The target is the death domain of the netrin receptor unc-5 from Drosophila melanogaster.

Target sequence: LICGALDPPRADERDWRLLAKKLNTDRYIAYFATKASPTEQILNLWECRANSSPGSSSNSVSHTIMALLLTLKEMGRQDVLDIIVETI

Starting binder, a nanobody (VHH), numbered sequentially along the chain: EVQLVESGGGLVQPGGSLRLSCTASGMIDIIAVMGWYRQAPGNQRELAATISFDGRTKYADSVKGRFTISRDKNTVYLQMNSLKPEDTAVYYCHLGVLYTPFSAESYWGQGTQVTVSS

Backbone model:
């Protein structure tokens, strides 16, 4: 869902590349570019970081999801947010 | 685990008002969308109004200007004004939860009857 919306490259770069930058994984962009779904790899790495942090709990997952939703809004990708909301 | 408690339905005359409420209990941290769908006899369930996590709202064209959706934490309200007989339906609370970037869940209330009749 999110992957389908962000994996295609955009001329304005508001795609998985900007997501990687916003989620502090941009050092791995060349690696992500070799994958079938760069967005999936970014989100998996980001979730692993969030879950491995000292003091993490089940509530930290909800803060991670909220951070993702706010990041998509910051990227100007309301279309992705609309897809998420309409699909559930 | 997650429970939706609906209230506020009933019988009202045309032109009247009702306020529906729906409270989600249990896990509440990430509610991507809350809202109300309605189903009249013989029809498919249709969107009436939704409100997103960031406050954006969506209304069916048939209710715009008459219905107002609002949210206070885990409770969603639907203020229904200027009610018409065609608004008669069972109104279902809907809760959309996003558990992971790849996993979401829908929850539905039991439905509350709204009847607009002279």
């Amino acid at each position: 869902l999110i992957c389908g919306a962000l994996d295609p490259p955009r001329a304005d770069e508001r795609d998985w590349r900007l997501l990687a930058k916003k989620l502090n994984t941009d050092r791995y962009i060349a690696y992500f570019a070799t994958k079938a779904s760069p967005t999936e790899q970014i989100l998996n790495l980001w979730e692993c970081r969030a879950n491995s942090s000292p003091g993490s709990s089940s509530n930290s997952v909800s803060h991670t999801i909220m951070a993702l939703l706010l990041t998509l809004k910051e990227m100007g990708r309301q279309d992705v947010l609309d897809i998420i909301v309409e699909t559930i | 685990e997650v429970q939706l408690v609906e209230s506020g339905g009933g019988l009202v005359q045309p032109g009247g008002s009702l306020r529906l409420s729906c409270t989600a209990s249990g896990m509440i941290d990430i509610i991507a969308v809350m809202g109300w769908y309605r189903q009249a006899p013989g029809n498919q369930r249709e969107l009436a109004a939704t409100i997103s996590f960031d406050g954006r709202t969506k209304y069916a064209d048939s209710v715009k200007g008459r219905f107002t959706i609002s949210r206070d934490k885990n409770t969603v309200y639907l203020q229904m004004n200027s009610l018409k007989p065609e608004d008669t339906a069972v109104y279902y609370c809907h809760l959309g939860v996003l558990y992971t970037p790849f996993s979401a869940e829908s929850y539905w209330g039991q439905g509350t009857q709204v009847t607009v009749s002279s």

Every structure described here, and every gain, loss or lack of change in binding, was computed rather than measured.

## Variant 1: Pro101 to Tyr, Phe102 to Lys

The predicted change in binding for these two CDR3 substitutions was none, so the parent, here the starting design, was kept. The model could not place the parent reliably on the target, which leaves no earlier contacts for comparison. In the variant, binder Tyr101 lay against target Leu43 and Glu47 and hydrogen-bonded to Asn44, while Lys102 made only slight contact with Asn44. Perhaps what the tyrosine offered was offset by replacing an aromatic side chain with a charged one next door.

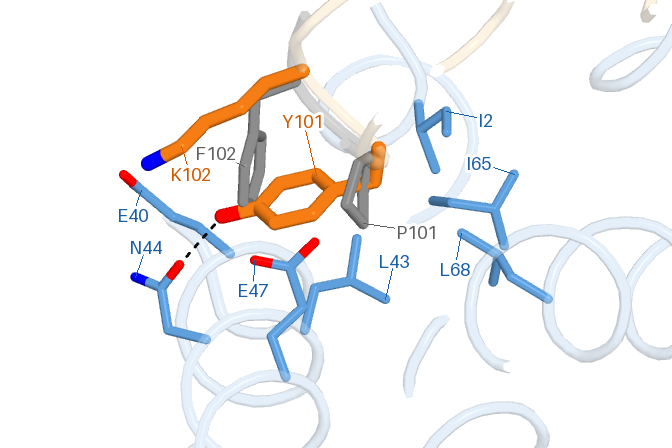
Pro101 to Tyr and Phe102 to Lys near target residues Leu43, Asn44 and Glu47, with the old side chains in gray, the new ones in orange and the target's residues in blue. Each close-up shows one of several predicted models, with close polar atoms joined by dashes; some don't hold up in repeat predictions, and the text doesn't count them.

## Variant 2: Ile30 to Lys, Phe53 to Val, Val97 to Met

This trio, one substitution in each CDR, was predicted to leave the nanobody an equally good binder, and the parent stood. Again only the variant's contacts can be described. Val53 in CDR2 rested on target Met66 and Leu69, Lys30 in CDR1 just reached Ile65, and Met97 in CDR3 just reached Ile88. A charged lysine probably gains little beside a hydrophobic residue such as Ile65.

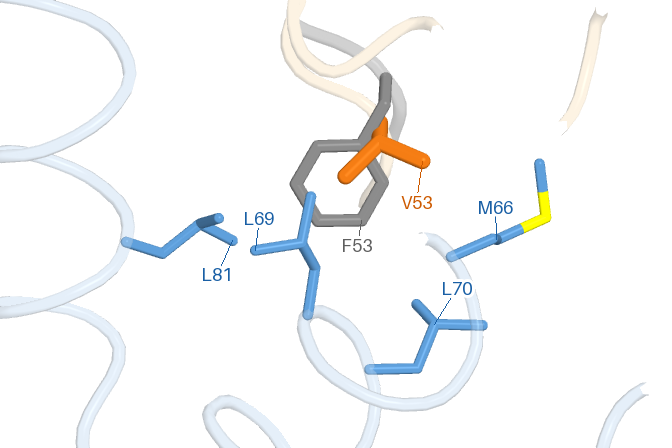
Phe53 to Val, shown with target residues Met66, Leu69, Leu70 and Leu81.

## Variant 3: Arg56 to Lys, Ser106 to Gln

Carrying these substitutions, in CDR2 and CDR3, the binder was predicted to form an interaction with the target that matched the parent's. Neither was carried forward. Neither residue could be placed dependably before or after the change, so contacts offer no explanation. The chemistry suggests one: lysine keeps arginine's positive charge, and glutamine, like serine, is polar and uncharged, so little may have changed.

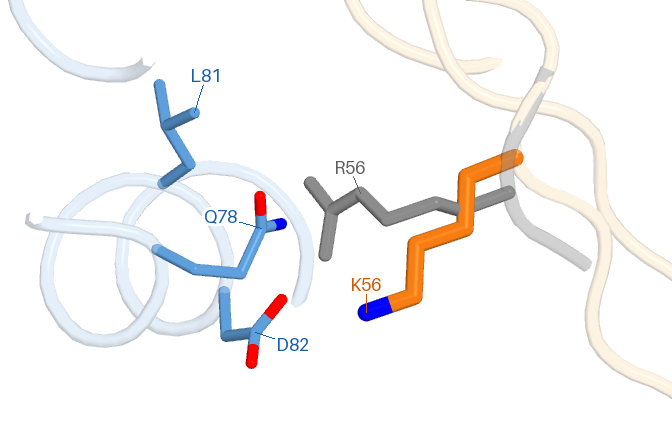
Arg56 to Lys, shown with target residues Gln78, Leu81 and Asp82.

## Variant 4: His94 to Trp, Thr100 to Ile, Glu105 to Met

For these three CDR3 substitutions, the model's output was impaired binding to the target, and the parent was retained. All three replaced a polar or charged side chain with a more hydrophobic one. No reliable placement was available for either version, so the contacts do not explain the predicted loss, nor can it be assigned to one residue.

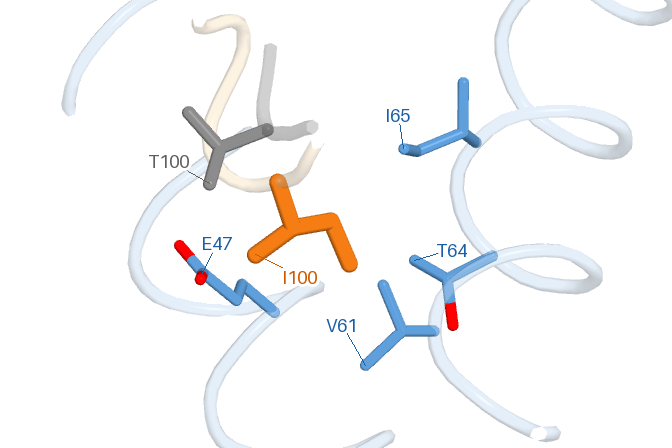
Thr100 to Ile, shown with target residues Glu47, Val61, Thr64 and Ile65.

## Variant 5: Asp29 to Glu, Ile30 to Phe, Arg56 to His

The predicted change in binding for this set was an increase, and all three substitutions were carried into a new parent. The starting design had given no dependable contacts, but here CDR1 could be read. Glu29 touched target Val61, and both its backbone and its side chain hydrogen-bonded to Ser62, the side chain doing so to the serine's backbone. Phe30 lay against Ile65, Met66 and Leu69. His56, in CDR2, only grazed Asp82. A large aromatic side chain plausibly suits that hydrophobic group, though the three effects were not separated.

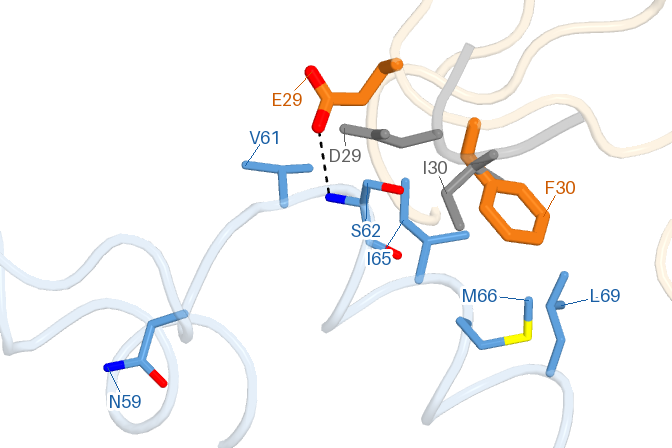
Asp29 to Glu and Ile30 to Phe beside target residues Val61, Ser62, Ile65, Met66 and Leu69.

## Variant 6: Val33 to Trp, His94 to Leu

These substitutions, in CDR1 and CDR3, were predicted to leave the nanobody a weaker binder, so the parent was unchanged. In the parent, Val33 sat against target Val85 and His94 made slight contact with Ile88. Neither new side chain could be placed with confidence. Tryptophan is much larger than valine and may have been too bulky for the position, but the leucine could equally have contributed.

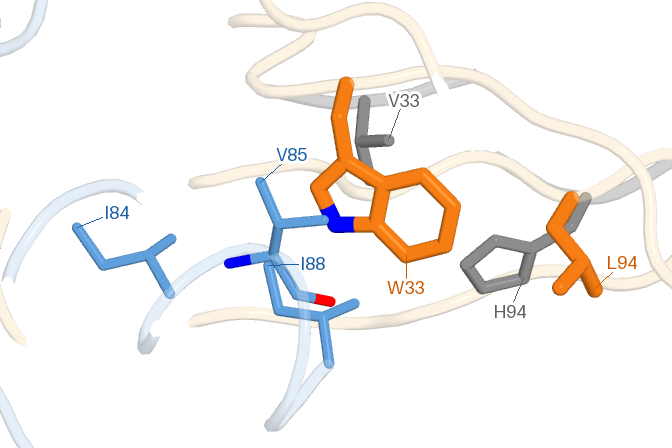
Val33 to Trp and His94 to Leu near target residues Ile84, Val85 and Ile88.

## Variant 7: Phe30 to Leu, Leu98 to Gln

Carrying this pair, the binder was predicted to form an interaction with the target weaker than the parent's, and both substitutions were dropped. Phe30 had covered target Ile65, Met66 and Leu69; Leu30 touched Ser62 instead. In CDR3, Leu98 had met Ile65 and Ile88, whereas Gln98 met Ile65 and Ile84. Elsewhere, Ile31 and Val33 picked up hydrophobic contacts, but Glu29 lost its contact with Val61 and both hydrogen bonds to Ser62. One likely factor is that leucine, smaller and not aromatic, replaced phenylalanine poorly.

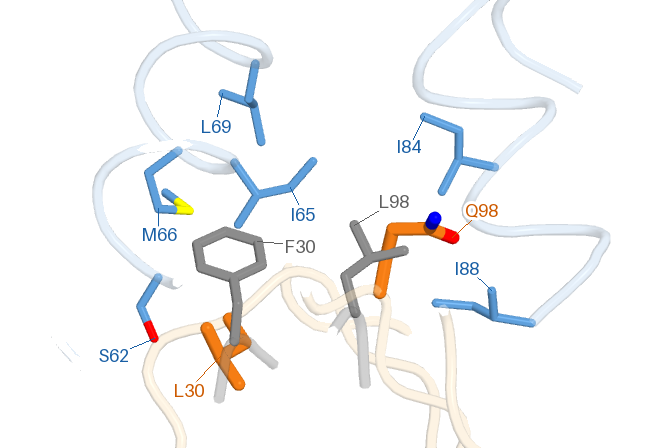
Phe30 to Leu and Leu98 to Gln among target residues Ser62, Ile65, Met66, Leu69, Ile84 and Ile88.

## Variant 8: Asp54 to Gln, Leu98 to Met

For this pair, in CDR2 and CDR3, the model's output was improved binding to the target, and both substitutions entered the new parent. Asp54 had formed a salt bridge with target Lys73; Gln54 hydrogen-bonded to Gln78 instead. Met98 kept the contact with Ile65 but not the one with Ile88. Around them, Ser52 and Phe53 gained contact with Val85, and Phe102 with Cys3, while Phe53 left Met66 and Lys58 lost a salt bridge with Glu86. The added nonpolar contacts may have outweighed the lost charge pairs, but the gain belongs to the pair.

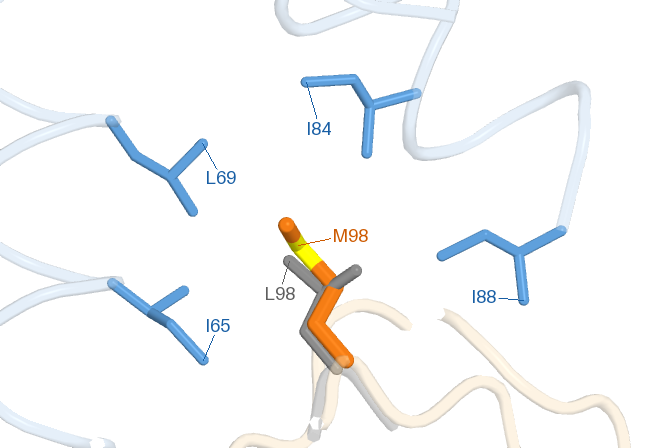
Leu98 to Met, shown with target residues Ile65, Leu69, Ile84 and Ile88.

## Variant 9: Gly96 to Ile, Tyr99 to Arg, Pro101 to Tyr

The predicted change in binding for these three CDR3 substitutions was a large decrease, and the parent stayed in place. There, Pro101 had rested on target Glu47 and Leu68, Tyr99 had lightly touched Val61 and Ile65, and Gly96 had lightly touched Ile88. None of the replacements could be placed reliably. Isoleucine is far bulkier than glycine and may have disturbed the loop, though any of the three could have done the damage.

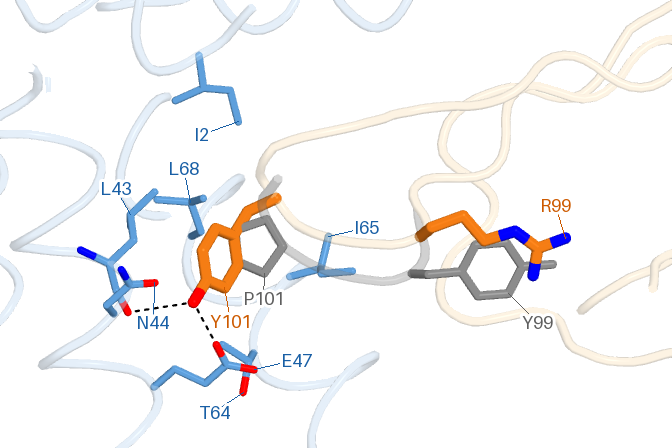
Tyr99 to Arg and Pro101 to Tyr near target residues Leu43, Asn44, Glu47, Ile65 and Leu68.

## Variant 10: Phe53 to Gly, Glu105 to Asp

This pair, in CDR2 and CDR3, was predicted to leave the nanobody a much weaker binder, and neither substitution was kept. Phe53 had spanned target Leu69, Leu81 and Val85, while Glu105 had only brushed Ile88. Neither new residue had a dependable placement. Glycine has no side chain with which to replace phenylalanine's hydrophobic contacts, which probably accounts for much of the predicted loss.

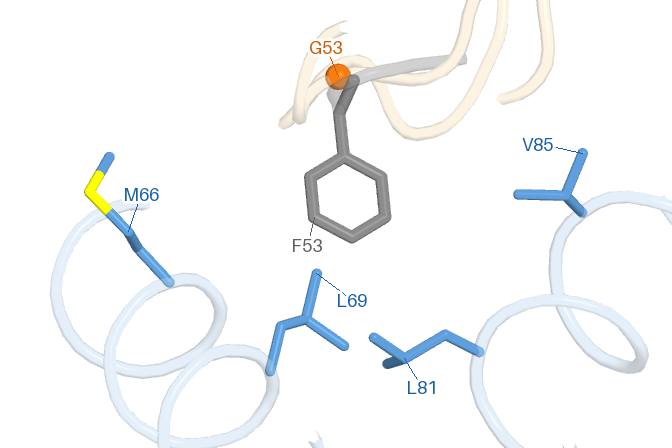
Phe53 to Gly, shown with target residues Met66, Leu69, Leu81 and Val85.

## Variant 11: Ala32 to Leu, Ala104 to Thr

Carrying these substitutions, in CDR1 and CDR3, the binder was predicted to form an interaction with the target stronger than the parent's, and both went into a new parent. Ala32 had made only light contact with target Val85 and Ile88; Leu32 settled against Ile84. Residue 104 touched Ile88 both before and after. Leucine's larger hydrophobic side chain may explain the gain, but threonine's share is unknown.

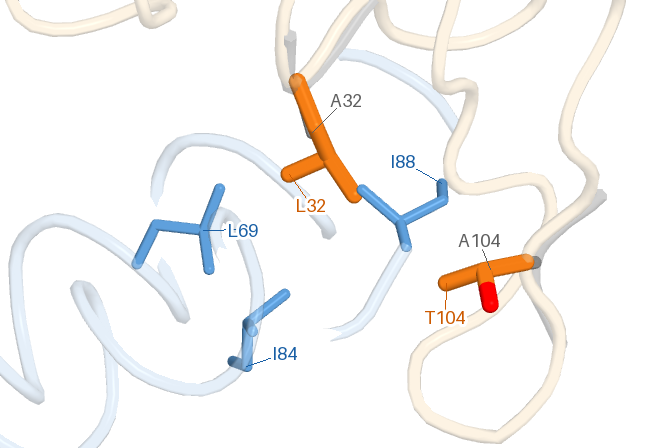
Ala32 to Leu and Ala104 to Thr near target residues Leu69, Ile84 and Ile88.

## Variant 12: Glu29 to Asp, Phe30 to Leu

For this CDR1 pair, the model's output was impaired binding to the target, and the parent was retained. Glu29's contact with target Val61 and its two hydrogen bonds to Ser62 gave way to slight contact with both residues. Leu30 kept Ile65 and Met66 but lost Leu69. Leu32 moved from Ile84 to Ile88, where His94 also gained contact, and Phe53 gained Met66. Aspartate has glutamate's charge on a shorter side chain, which may not have reached as well.

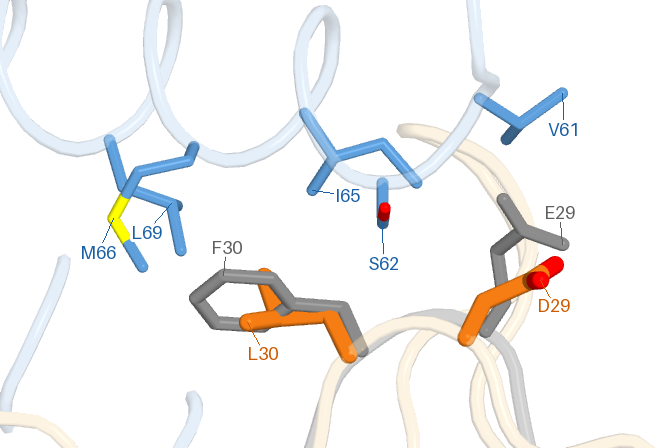
Glu29 to Asp and Phe30 to Leu beside target residues Val61, Ser62, Ile65, Met66 and Leu69.

## Variant 13: Glu29 to Ser, Met98 to Arg

The predicted change in binding for this pair, in CDR1 and CDR3, was a large decrease, so both were discarded. Ser29 kept the backbone hydrogen bond to target Ser62 but lost the side-chain one and the contact with Val61. Arg98 touched Ile65 and Ile84. Leu32 gained Ile88, Phe53 lost Leu81, and Pro101 exchanged Leu68 for Leu43. A positive charge is probably a poor match for two isoleucines, even where contact is made.

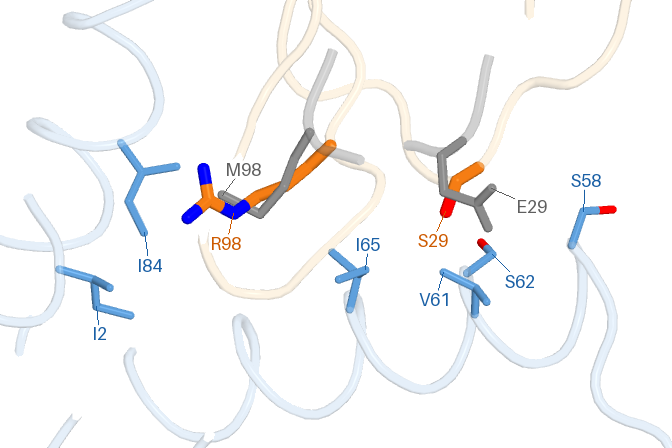
Glu29 to Ser and Met98 to Arg near target residues Val61, Ser62, Ile65 and Ile84.

## Variant 14: Phe53 to Ile, His94 to Val, Tyr99 to Ile

These substitutions, one in CDR2 and two in CDR3, were predicted to leave the nanobody a much weaker binder, and the parent was unchanged. Phe53 had covered target Leu69, Leu81 and Val85; His94 had lightly touched Ile88, and Tyr99 had lightly touched Val61 and Ile65. No replacement could be placed reliably. Isoleucine is hydrophobic but smaller than phenylalanine and not aromatic, so it may have filled position 53 poorly.

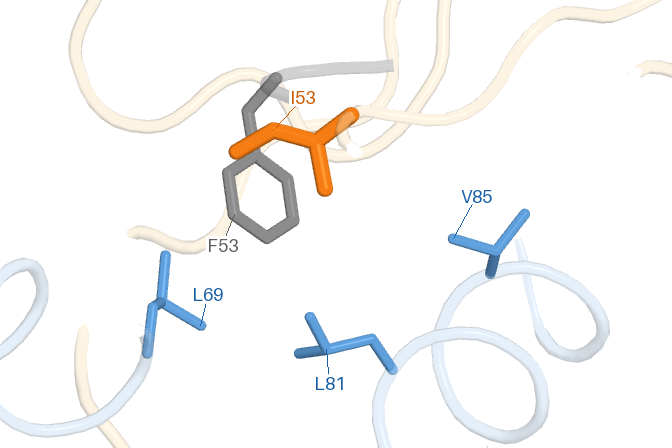
Phe53 to Ile, shown with target residues Leu69, Leu81 and Val85.

## Variant 15: Gln54 to Asn, Phe102 to Leu

Carrying this pair, in CDR2 and CDR3, the binder was predicted to form an interaction with the target weaker than the parent's, and neither substitution was kept. Gln54's hydrogen bond to target Gln78 dwindled to slight contact with the shorter asparagine. Phe102 had touched Cys3, Glu40, Leu43 and Asn44; Leu102 held only Leu43. Phe53 also lost Leu81 and Val85, while Ser106 gained Ile88. Leucine's smaller size probably explains the narrower reach at position 102.

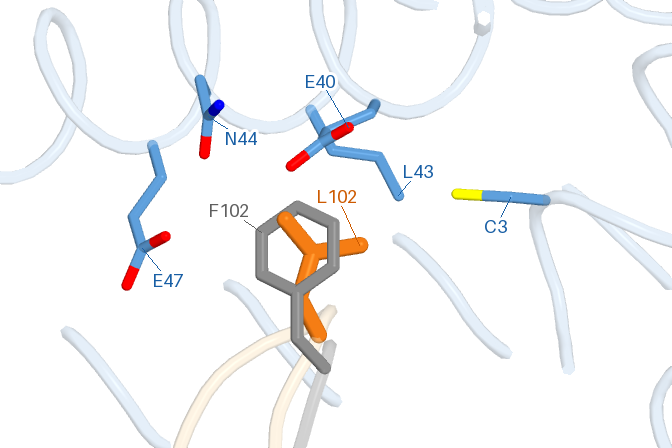
Phe102 to Leu, shown with target residues Cys3, Glu40, Leu43, Asn44 and Glu47.

## Variant 16: Glu29 to Asp, Met98 to Leu

For this pair, in CDR1 and CDR3, the model's output was strongly impaired binding to the target, and the parent stood. Asp29 kept its contact with target Val61 and its backbone hydrogen bond to Ser62, but lost the side-chain hydrogen bond. Leu98 kept Ile65 and added Leu69. The shorter acid may have cost something, yet these modest changes do not explain so large a predicted loss.

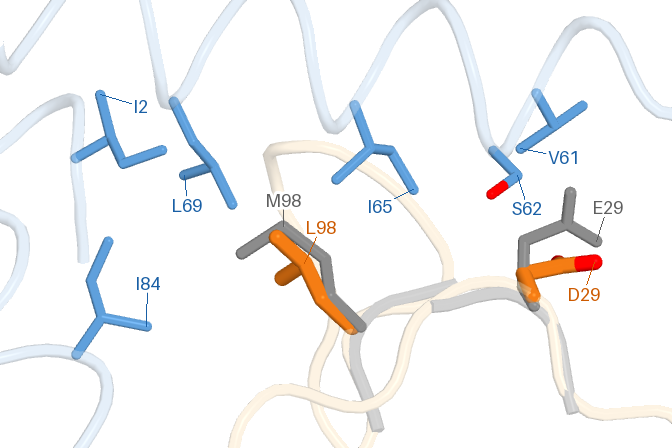
Glu29 to Asp and Met98 to Leu near target residues Val61, Ser62, Ile65, Leu69 and Ile84.

## The final design

The best design overall was variant 11, which combines Asp29 to Glu, Ile30 to Phe, Ala32 to Leu, Asp54 to Gln, Arg56 to His, Leu98 to Met and Ala104 to Thr. It was predicted to bind far better than the starting design, with moderate confidence in its modeled interface.

Final binder sequence: EVQLVESGGGLVQPGGSLRLSCTASGMIEFILVMGWYRQAPGNQRELAATISFQGHTKYADSVKGRFTISRDKNTVYLQMNSLKPEDTAVYYCHLGVMYTPFSTESYWGQGTQVTVSS

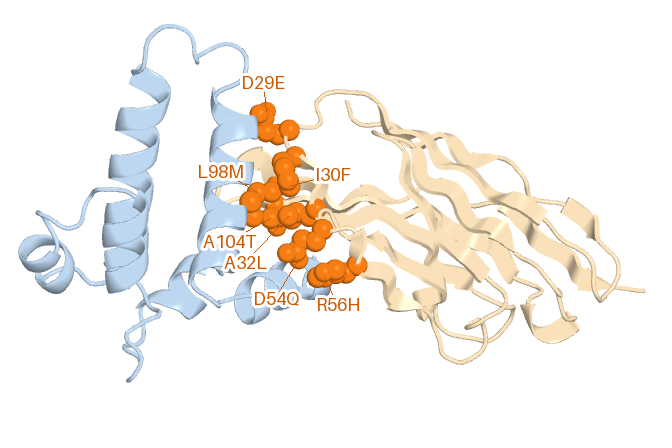
The whole final complex, with the target in pale blue, the binder in pale orange and the side chains that differ from the start as orange spheres.

## What this target wants from a binder

The predictions favor a broad hydrophobic surface on the binder, edged by a few well-placed polar groups. Phenylalanine looks best at positions 30 and 53, facing target residues from Ile65 to Leu69 and from Leu69 to Val85 respectively. Leucine at 30, and glycine or isoleucine at 53, appeared only in variants predicted to be weaker. Valine at 53 was neutral, but in a starting design that could not be placed reliably. Phenylalanine at 102 reaches Cys3, Glu40, Leu43 and Asn44 more fully than leucine did.

Smaller hydrophobic side chains serve elsewhere: leucine at 32 against Ile84, valine at 33 against Val85, and methionine at 98 against Ile65. At 98, glutamine, arginine and a return to leucine all came in weaker variants. Proline at 101 contacts Glu47 and Leu68, and threonine at 104 meets Ile88.

Among polar positions, glutamate at 29 is favored for its paired hydrogen bonds to Ser62; aspartate and serine each lost at least the side-chain bond. Glutamine at 54 suits Gln78 better than the shorter asparagine.

The predictions advise against trimming the large aromatics, placing charge against the isoleucines, or casually altering CDR3. Every variant that changed His94, Tyr99 or Glu105 was predicted to be weaker, although those residues make only light contacts. Because substitutions were always made together, each of these preferences is a well-supported suspicion at most, not an isolated effect.